Substitutions in a minibinder against an immunity protein 63 domain

The target is an immunity protein 63 domain-containing protein from Bacillota, possibly just one domain of it.

Target sequence: MNRHIIYKEIESIAKNHNIRFDEQYLRCGRGLDCGELCVDYSVLEGYILFSYDRASRTYYYSSKDKEEFLYIVFERLCIHNGFEYELKNRKSLNIFSYELNDDTRKVAFEYSLKQLREISVGWMERTFSEYERLLNIRRTNKNVYFDKQEMIFKSK

Starting binder, 63 residues: MSKERIKRIEDRVEAKVRSLFYGKGSNAKIDVKYNEKHDAFVVKMEDYEPLPILAKWVFYLIN

Here is the predicted structure of the unmutated complex.
């Protein structure tokens, strides 16, 4: 068992579900130490996700439970893809207003949840509540909820 | 944030934007500057309007 086996499994799952797999965002083994996420494996720790910024370790997660590890990896990959999607498709240049900021997050979160659902309905269902919380934090309108049928966030 | 951390983030944002809009290895001129007033990284590219990215969301692009 080595890091290449789990890394190839991640790549295969992404390919099978038409999810963009960004090798600059998620690397196999220790990379350039510039904040990118890296995948490893050890017998003692199990599946490992980590990052370095120069000599400082800025993130560390490990699990012997492969399903839990894959959920964490794909939640991160899918939200990353969601923000890239929003960035490429943004139609307004004035995003410093509160409303445009929330629209940006909404688009990215919706994209991510649709990708997660393609892999696992359960992974999508584990995730949308945190995005509801983030969309409601520091808002005057705290009535944002996720419509699982339409796969969009709505406001009452 | 320190000036050193801001510069590292600017560099990572530039690399991501280059890859996303032009392709890896492109020599397109891209300028990324942190705007303290708006707490945002503003990306300026040839042939595109300025593209602000809020600091609180940049993590999802580069981490």
């Amino acid at each position: 068992m080595n890091r290449h086996i789990i890394y190839k499994e991640i790549e295969s799952i992404a390919k099978n579900h038409n999810i963009r797999f960004d090798e600059q965002y998620l690397r196999c083994g220790r990379g350039l130490d510039c904040g990118e996420l890296c995948v490893d494996y050890s017998v003692l720790e199990g599946y490992i996700l980590f990052s370095y910024d120069r000599a400082s370790r800025t993130y560390y997660y490990s699990s012997k439970d492969k399903e839990e590890f894959l959920y964490i990896v794909f939640e991160r990959l899918c939200i990353h893809n969601g923000f890239e999607y929003e960035l490429k498709n943004r139609k307004s240049l004035n995003i410093f207003s509160y409303e445009l900021n929330d629209d940006t997050r909404k688009v990215a979160f919706e994209y991510s949840l649709k990708q997660l659902r393609e892999i696992s309905v359960g992974w999508m269902e584990r995730t949308f509540s945190e995005y509801e919380r983030l969309l409601n934090i520091r808002r005057t309108n705290k009535n944002v909820y996720f419509d699982k049928q339409e796969m969009i966030f709505k406001s009452k | 944030m320190s000036k050193e951390r801001i510069k590292r983030i600017e560099d990572r944002v530039e690399a991501k934007v280059r890859s996303l809009f032009y392709g890896k290895g492109s020599n397109a001129k891209i300028d990324v500057k942190y705007n303290e007033k708006h707490d945002a990284f503003v990306v300026k590219m040839e042939d595109y309007e300025p593209l602000p990215i809020l600091a609180k969301w940049v993590f999802y692009l580069i981490n």

The binder's first helix runs past target Asp53, Cys34, Glu84 and Lys88. Its third strand lies against target Leu87, Arg90, Ile95 and Phe96, and its second helix meets target Ile79, His80 and Phe83. All structures and effects here come from a prediction model, and real binding may differ.

Every substitution is in the binder, and each mutant is built on and compared with the reference, the best design so far.

What happens with V42I, L61E and I62P? Binder Leu61 packs against target Phe83, Glu84 and Leu87, while Ile62 grazes target Gly35 and Val42 has no lasting contact. The predicted effect is strongly negative, and no reliable pose emerges. A carboxylate probably sits badly between hydrophobic side chains and another glutamate, though proline could also distort the backbone.

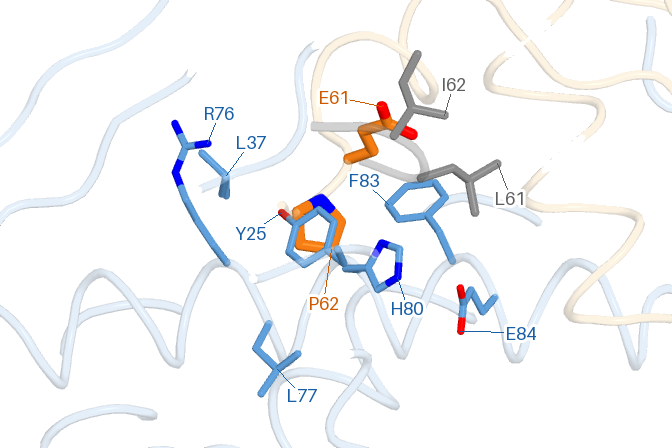
L61E and I62P overlaid on the reference pose near target His80, Phe83 and Glu84, with old side chains gray, new ones orange and target residues blue. These views use one predicted model apiece and draw its polar contacts as dashes; the description keeps to bonds found in a majority of the models.

How do F21Q, A40S and F59Y fare? Binder Phe21 rests on target Leu87 and Lys88, Ala40 on target Phe96, and Phe59 has no regular partner. The modelled interface deteriorates sharply, leaving the binder's placement uncertain. All three substitutions add polarity, which may weaken hydrophobic packing.

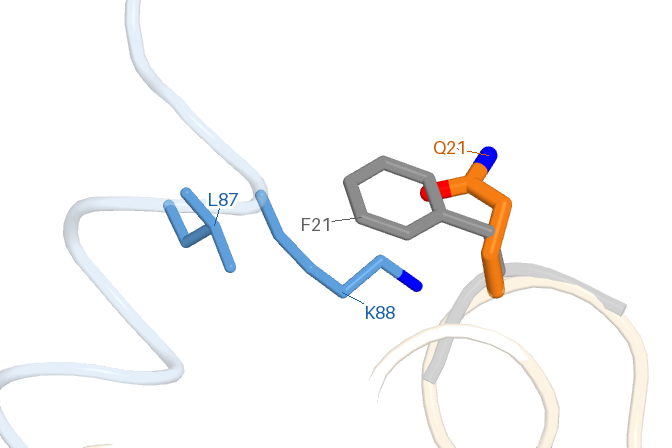
F21Q overlaid on the reference pose beside target Leu87 and Lys88.

What about L20N, P52I and W57Y? Binder Leu20 touches target Glu84, Leu87 and Lys88; Pro52 meets target Arg90, Ile95 and Phe96; Trp57 lies on target Phe83, Arg105 and Phe109. The predicted effect is heavily negative, with no dependable pose. Three contact sites change together, so the cause cannot be singled out.

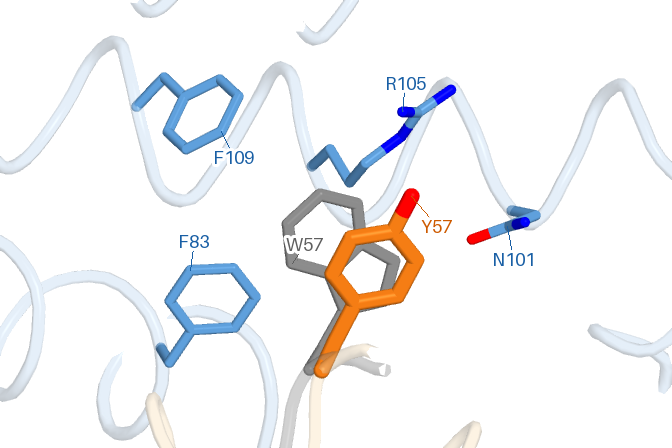
W57Y overlaid on the reference pose near target Phe83, Arg105 and Phe109.

Suppose L61E comes with P52A and L54I? Binder Leu61 and Pro52 make the contacts just described, and Leu54 leans on target Asn101. The modelled interface deteriorates severely, and the model cannot settle on an arrangement. L61E is shared with the first mutant, which strengthens the suspicion against charge there without proving it.

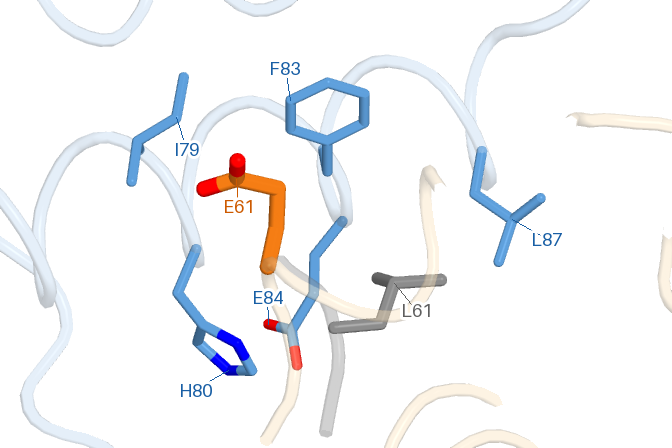
L61E overlaid on the reference pose near target His80, Phe83, Glu84 and Leu87.

What follows from K16N, I53W and F59D? Binder Lys16 forms salt bridges with target Asp22 and Glu84 and a hydrogen bond with His80. Binder Ile53 packs on target Leu87, while Phe59 lacks a stable contact. A large negative effect is predicted, without a trustworthy pose. Asparagine cannot form those salt bridges, and tryptophan may be too bulky.

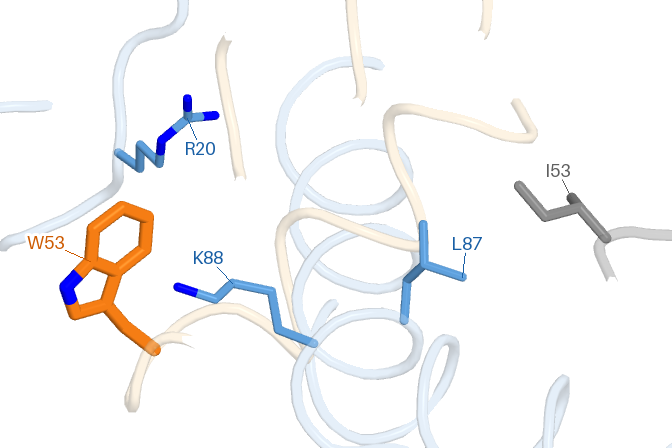
I53W overlaid on the reference pose near target Leu87 and Lys88.

How does the first helix respond to R5H, L20Y and F21Y? Binder Arg5 brushes target Asp53, and Leu20 and Phe21 both cover target Leu87 and Lys88. The modelled interface deteriorates greatly, and no convincing pose remains. Two adjacent tyrosines may bring more bulk and polarity than this patch accepts.

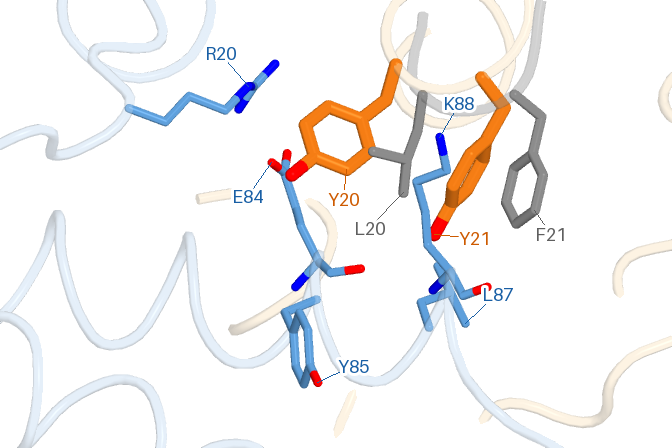
L20Y and F21Y overlaid on the reference pose near target Glu84, Leu87 and Lys88.

And R8H, W57T and Y60T? Binder Arg8 forms a salt bridge with target Asp53, while Trp57 and Tyr60 flank target Phe83, with Tyr60 also on target Ile79. The predicted effect is strongly negative, and the pose becomes unreliable. Removing both rings probably leaves hydrophobic surface uncovered, and histidine is a shorter, mostly neutral replacement for arginine.

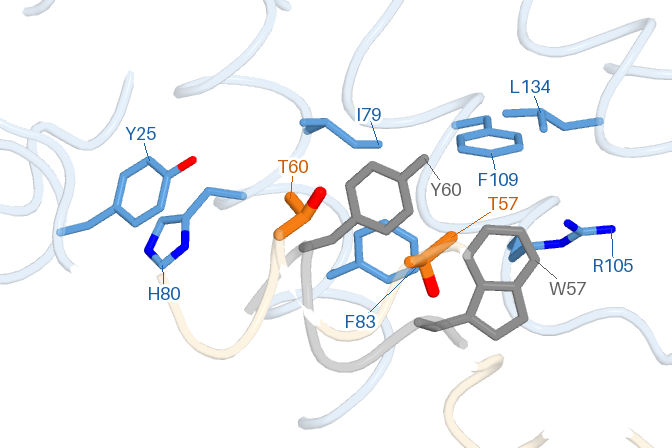
W57T and Y60T near target Ile79, Phe83, Arg105 and Phe109.

What do P50W, F59L and N63Q do? Binder Pro50 grazes target Leu93, Phe59 has no fixed partner, and Asn63 makes backbone hydrogen bonds with target Tyr25 and Arg76. The modelled interface deteriorates badly, with no credible placement. These contacts hardly explain it; Pro50 or Phe59 may support the binder's own fold.

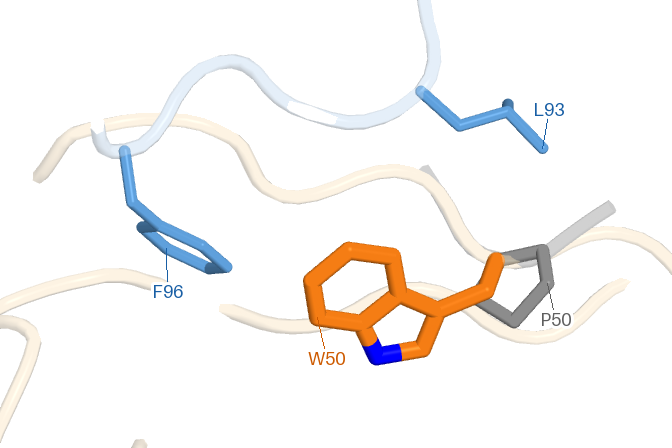
P50W overlaid on the reference pose near target Leu93 and Phe96.

What is the effect of R8K, L51V and L61I? Binder Arg8 pairs with target Asp53, and Leu51 and Leu61 both pack on target Leu87. The prediction is strongly negative, again without a secure pose. Charge and hydrophobicity are preserved, so shape may matter: valine and isoleucine branch closer to the backbone than leucine does.

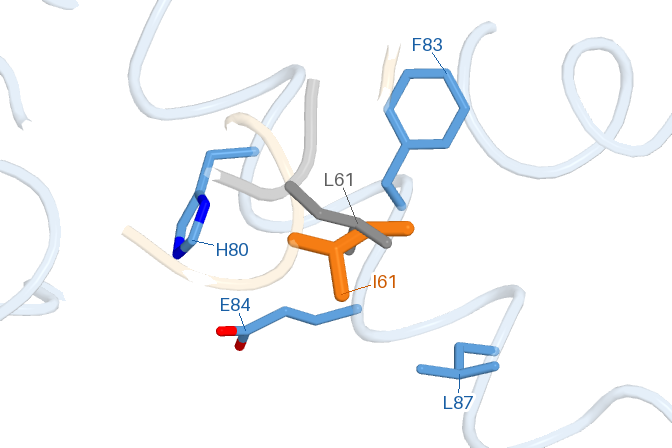
L61I near target His80, Phe83, Glu84 and Leu87.

Where do R12D, K24L and L54M lead? Binder Arg12 hydrogen-bonds to the backbone of target Cys34, Lys24 touches target Gln24, and Leu54 touches target Asn101. The modelled interface deteriorates steeply, leaving the pose in doubt. One plausible cause is that aspartate cannot donate arginine's hydrogen bond.

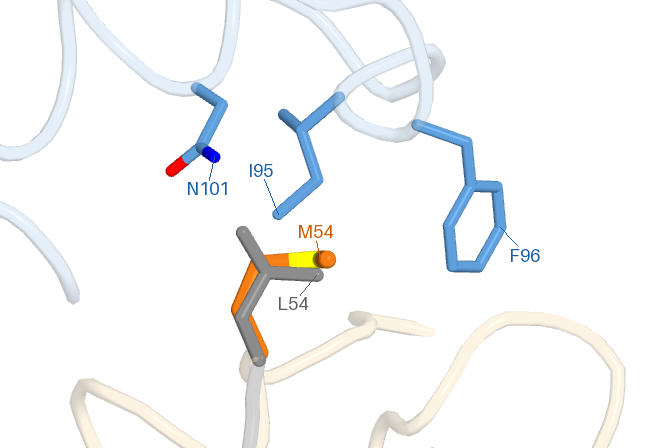
L54M overlaid on the reference pose near target Ile95, Phe96 and Asn101.

What comes of P52A, L54D and N63P? Binder Pro52 sits on target Ile95 and Phe96, Leu54 on target Asn101, and Asn63 bonds to target Tyr25 and Arg76. The predicted effect is positive, and this mutant becomes the reference.

Binder Ala52 keeps the backbone hydrogen bond to target Arg90 and the packing on Ile95. Binder Pro63 packs on target Tyr25, Asp54 lightly touches target Ile95 and Arg138, and Trp57 now reaches Arg138 too. Meanwhile binder Leu20 and Lys24 lose some packing. A ring against tyrosine and an acid near arginine could both help, but neither is tested alone. P52A is evidently tolerable here, pointing further suspicion at L61E in their earlier pairing.

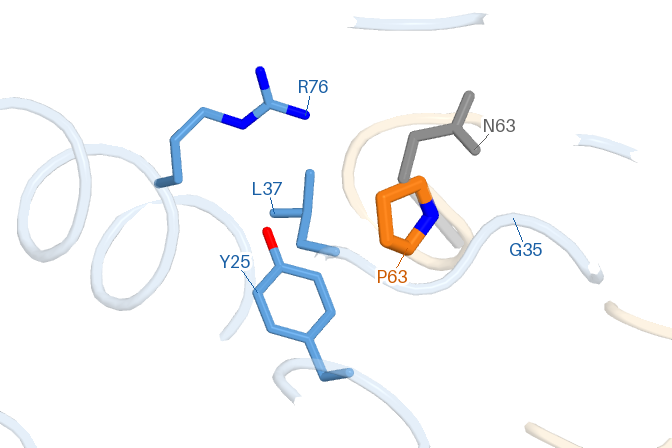
N63P near target Tyr25, Gly35, Leu37 and Arg76.

How does this reference take R8E, F21Y and K24N? Binder Arg8 lies between target Asp53 and Arg54, Phe21 packs on target Leu87 and Lys88, and Lys24 skims target Gln24. The modelled interface deteriorates considerably. Binder Glu8 gains a salt bridge with target Arg54 but faces the like charge of Asp53. Binder Tyr21 trades packing on target Leu87 for a hydrogen bond to its backbone, and Asn24 still skims Gln24. The new polar pairings apparently do not repay what is lost.

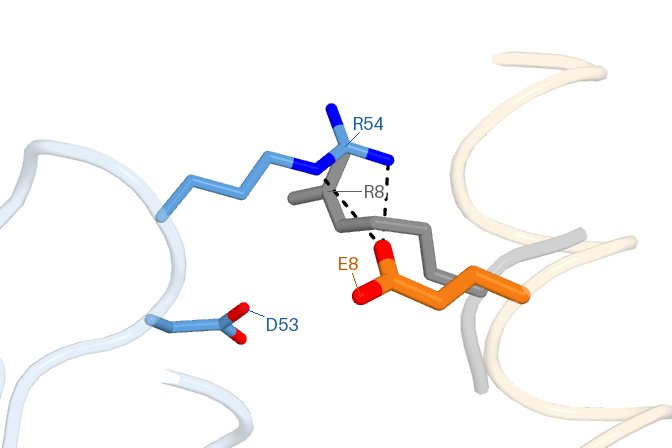
R8E beside target Asp53 and Arg54.

What if we make R8K, K16R and K24H? Binder Arg8 pairs with target Asp53, Lys16 engages target His80 and Glu84, and Lys24 brushes target Gln24. The predicted effect is very negative. Binder Lys8 loses the salt bridge yet stays near positive target Arg54. Binder Arg16 pairs with target Asp22 and Glu84, but loses His80 and approaches target Arg20; binder His24 has no lasting contact. Reach and geometry seem to matter alongside charge.

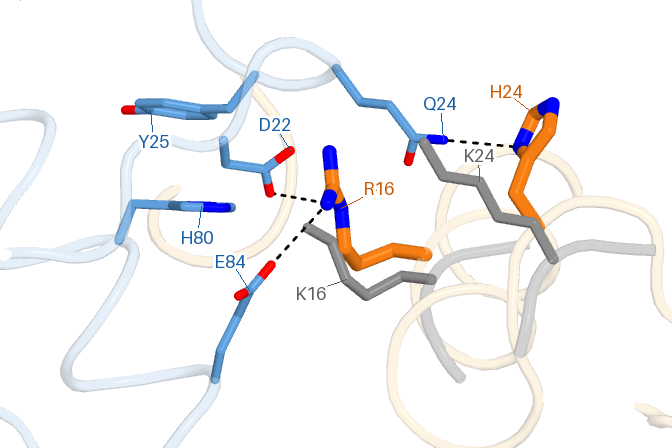
K16R and K24H near target Asp22, Gln24, His80 and Glu84.

What should we expect from E4D, Y48R and W57D? Binder Glu4 and Tyr48 have no persistent target contacts, while Trp57 packs on target Phe83, Arg105 and Arg138. The modelled interface improves, making this mutant the reference.

Binder Asp57 still touches target Phe83 and Arg105 and forms a salt bridge with Arg138, and binder Leu20 regains target Lys88. Binder Asp4 and Arg48 remain out of contact, so W57D is the likeliest contributor, though it is not isolated. An acid suits the nearby arginines, offering a charge that the earlier tyrosine and threonine lacked.

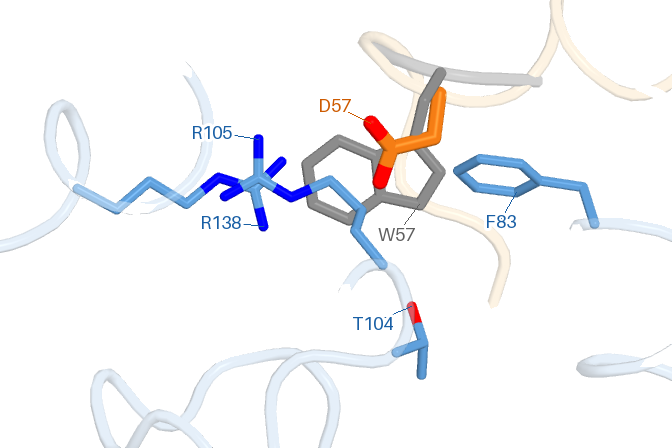
W57D near target Phe83, Arg105 and Arg138.

How about K24P, E36K and K56D? Binder Lys24 grazes target Gln24, Lys56 grazes target Arg138, and Glu36 has no regular contact. The predicted effect is essentially neutral, and the reference stays. None of the new residues holds a target contact, which suggests these positions are peripheral.

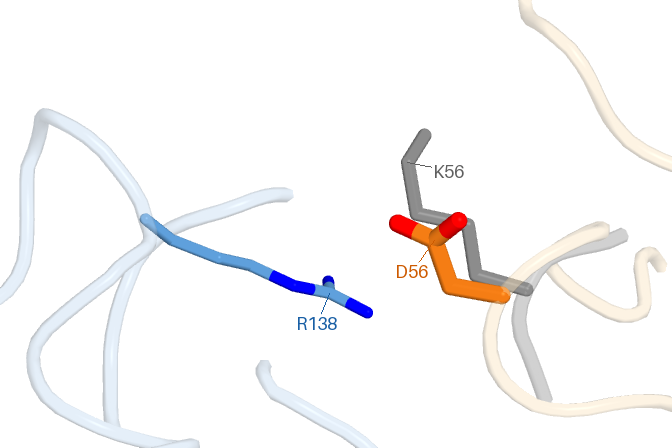
K56D near target Arg138.

What do L20Y, A40K and Y60R bring? Binder Leu20 packs on target Glu84 and Lys88, Ala40 brushes target Ile95 and Phe96, and Tyr60 covers target Ile79 and Phe83. The modelled interface deteriorates drastically. The pose shifts, and none of the new residues keeps a target contact. Binder Arg12, Lys16 and Phe21 also lose their holds on target Cys34, His80 and Leu87, respectively. Charges beside hydrophobic patches, or tyrosine's bulk, may displace the binder.

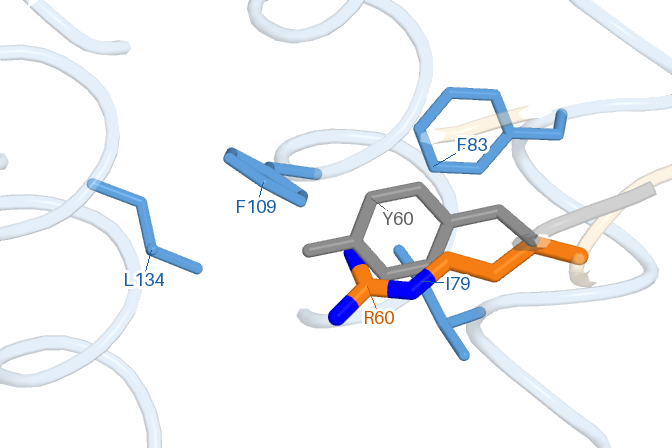
Y60R near target Ile79, Phe83, Phe109 and Leu134.

The best design therefore carries E4D, Y48R, P52A, L54D, W57D and N63P. Its interface is confidently modelled, and predicted to be far better than the starting one.

Final binder: MSKDRIKRIEDRVEAKVRSLFYGKGSNAKIDVKYNEKHDAFVVKMEDREPLAIDAKDVFYLIP

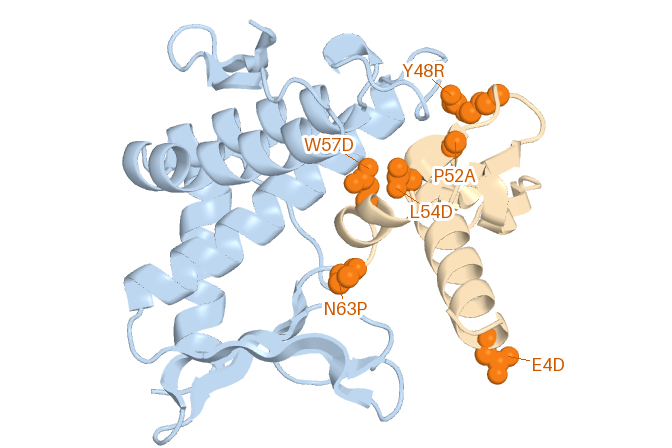
The final complex, with the target pale blue, the binder pale orange and side chains that differ from the start as orange spheres.

So what does this target want? The predictions favor hydrophobic cover for target Ile79, Phe83 and Leu87, supplied by binder Phe21, Leu51, Ile53, Tyr60 and Leu61, with Leu20 alongside on target Glu84 and Lys88. Along the first helix they favor binder Arg8 for target Asp53, Arg12 for the Cys34 backbone, and Lys16 for His80 and Glu84. They also favor acids at binder positions 54 and 57, which both end up in salt bridges with target Arg138. Alanine suffices at binder position 52, keeping the backbone bond to target Arg90, and binder Pro63 fits against target Tyr25, Glu36 and Leu37.

The predictions argue against charge at binder positions 60 and 61, extra polarity at 20 and 21, and assuming that similar side chains are interchangeable at 8, 16, 51 or 61. Since substitutions always come in groups, each of these preferences remains an inference.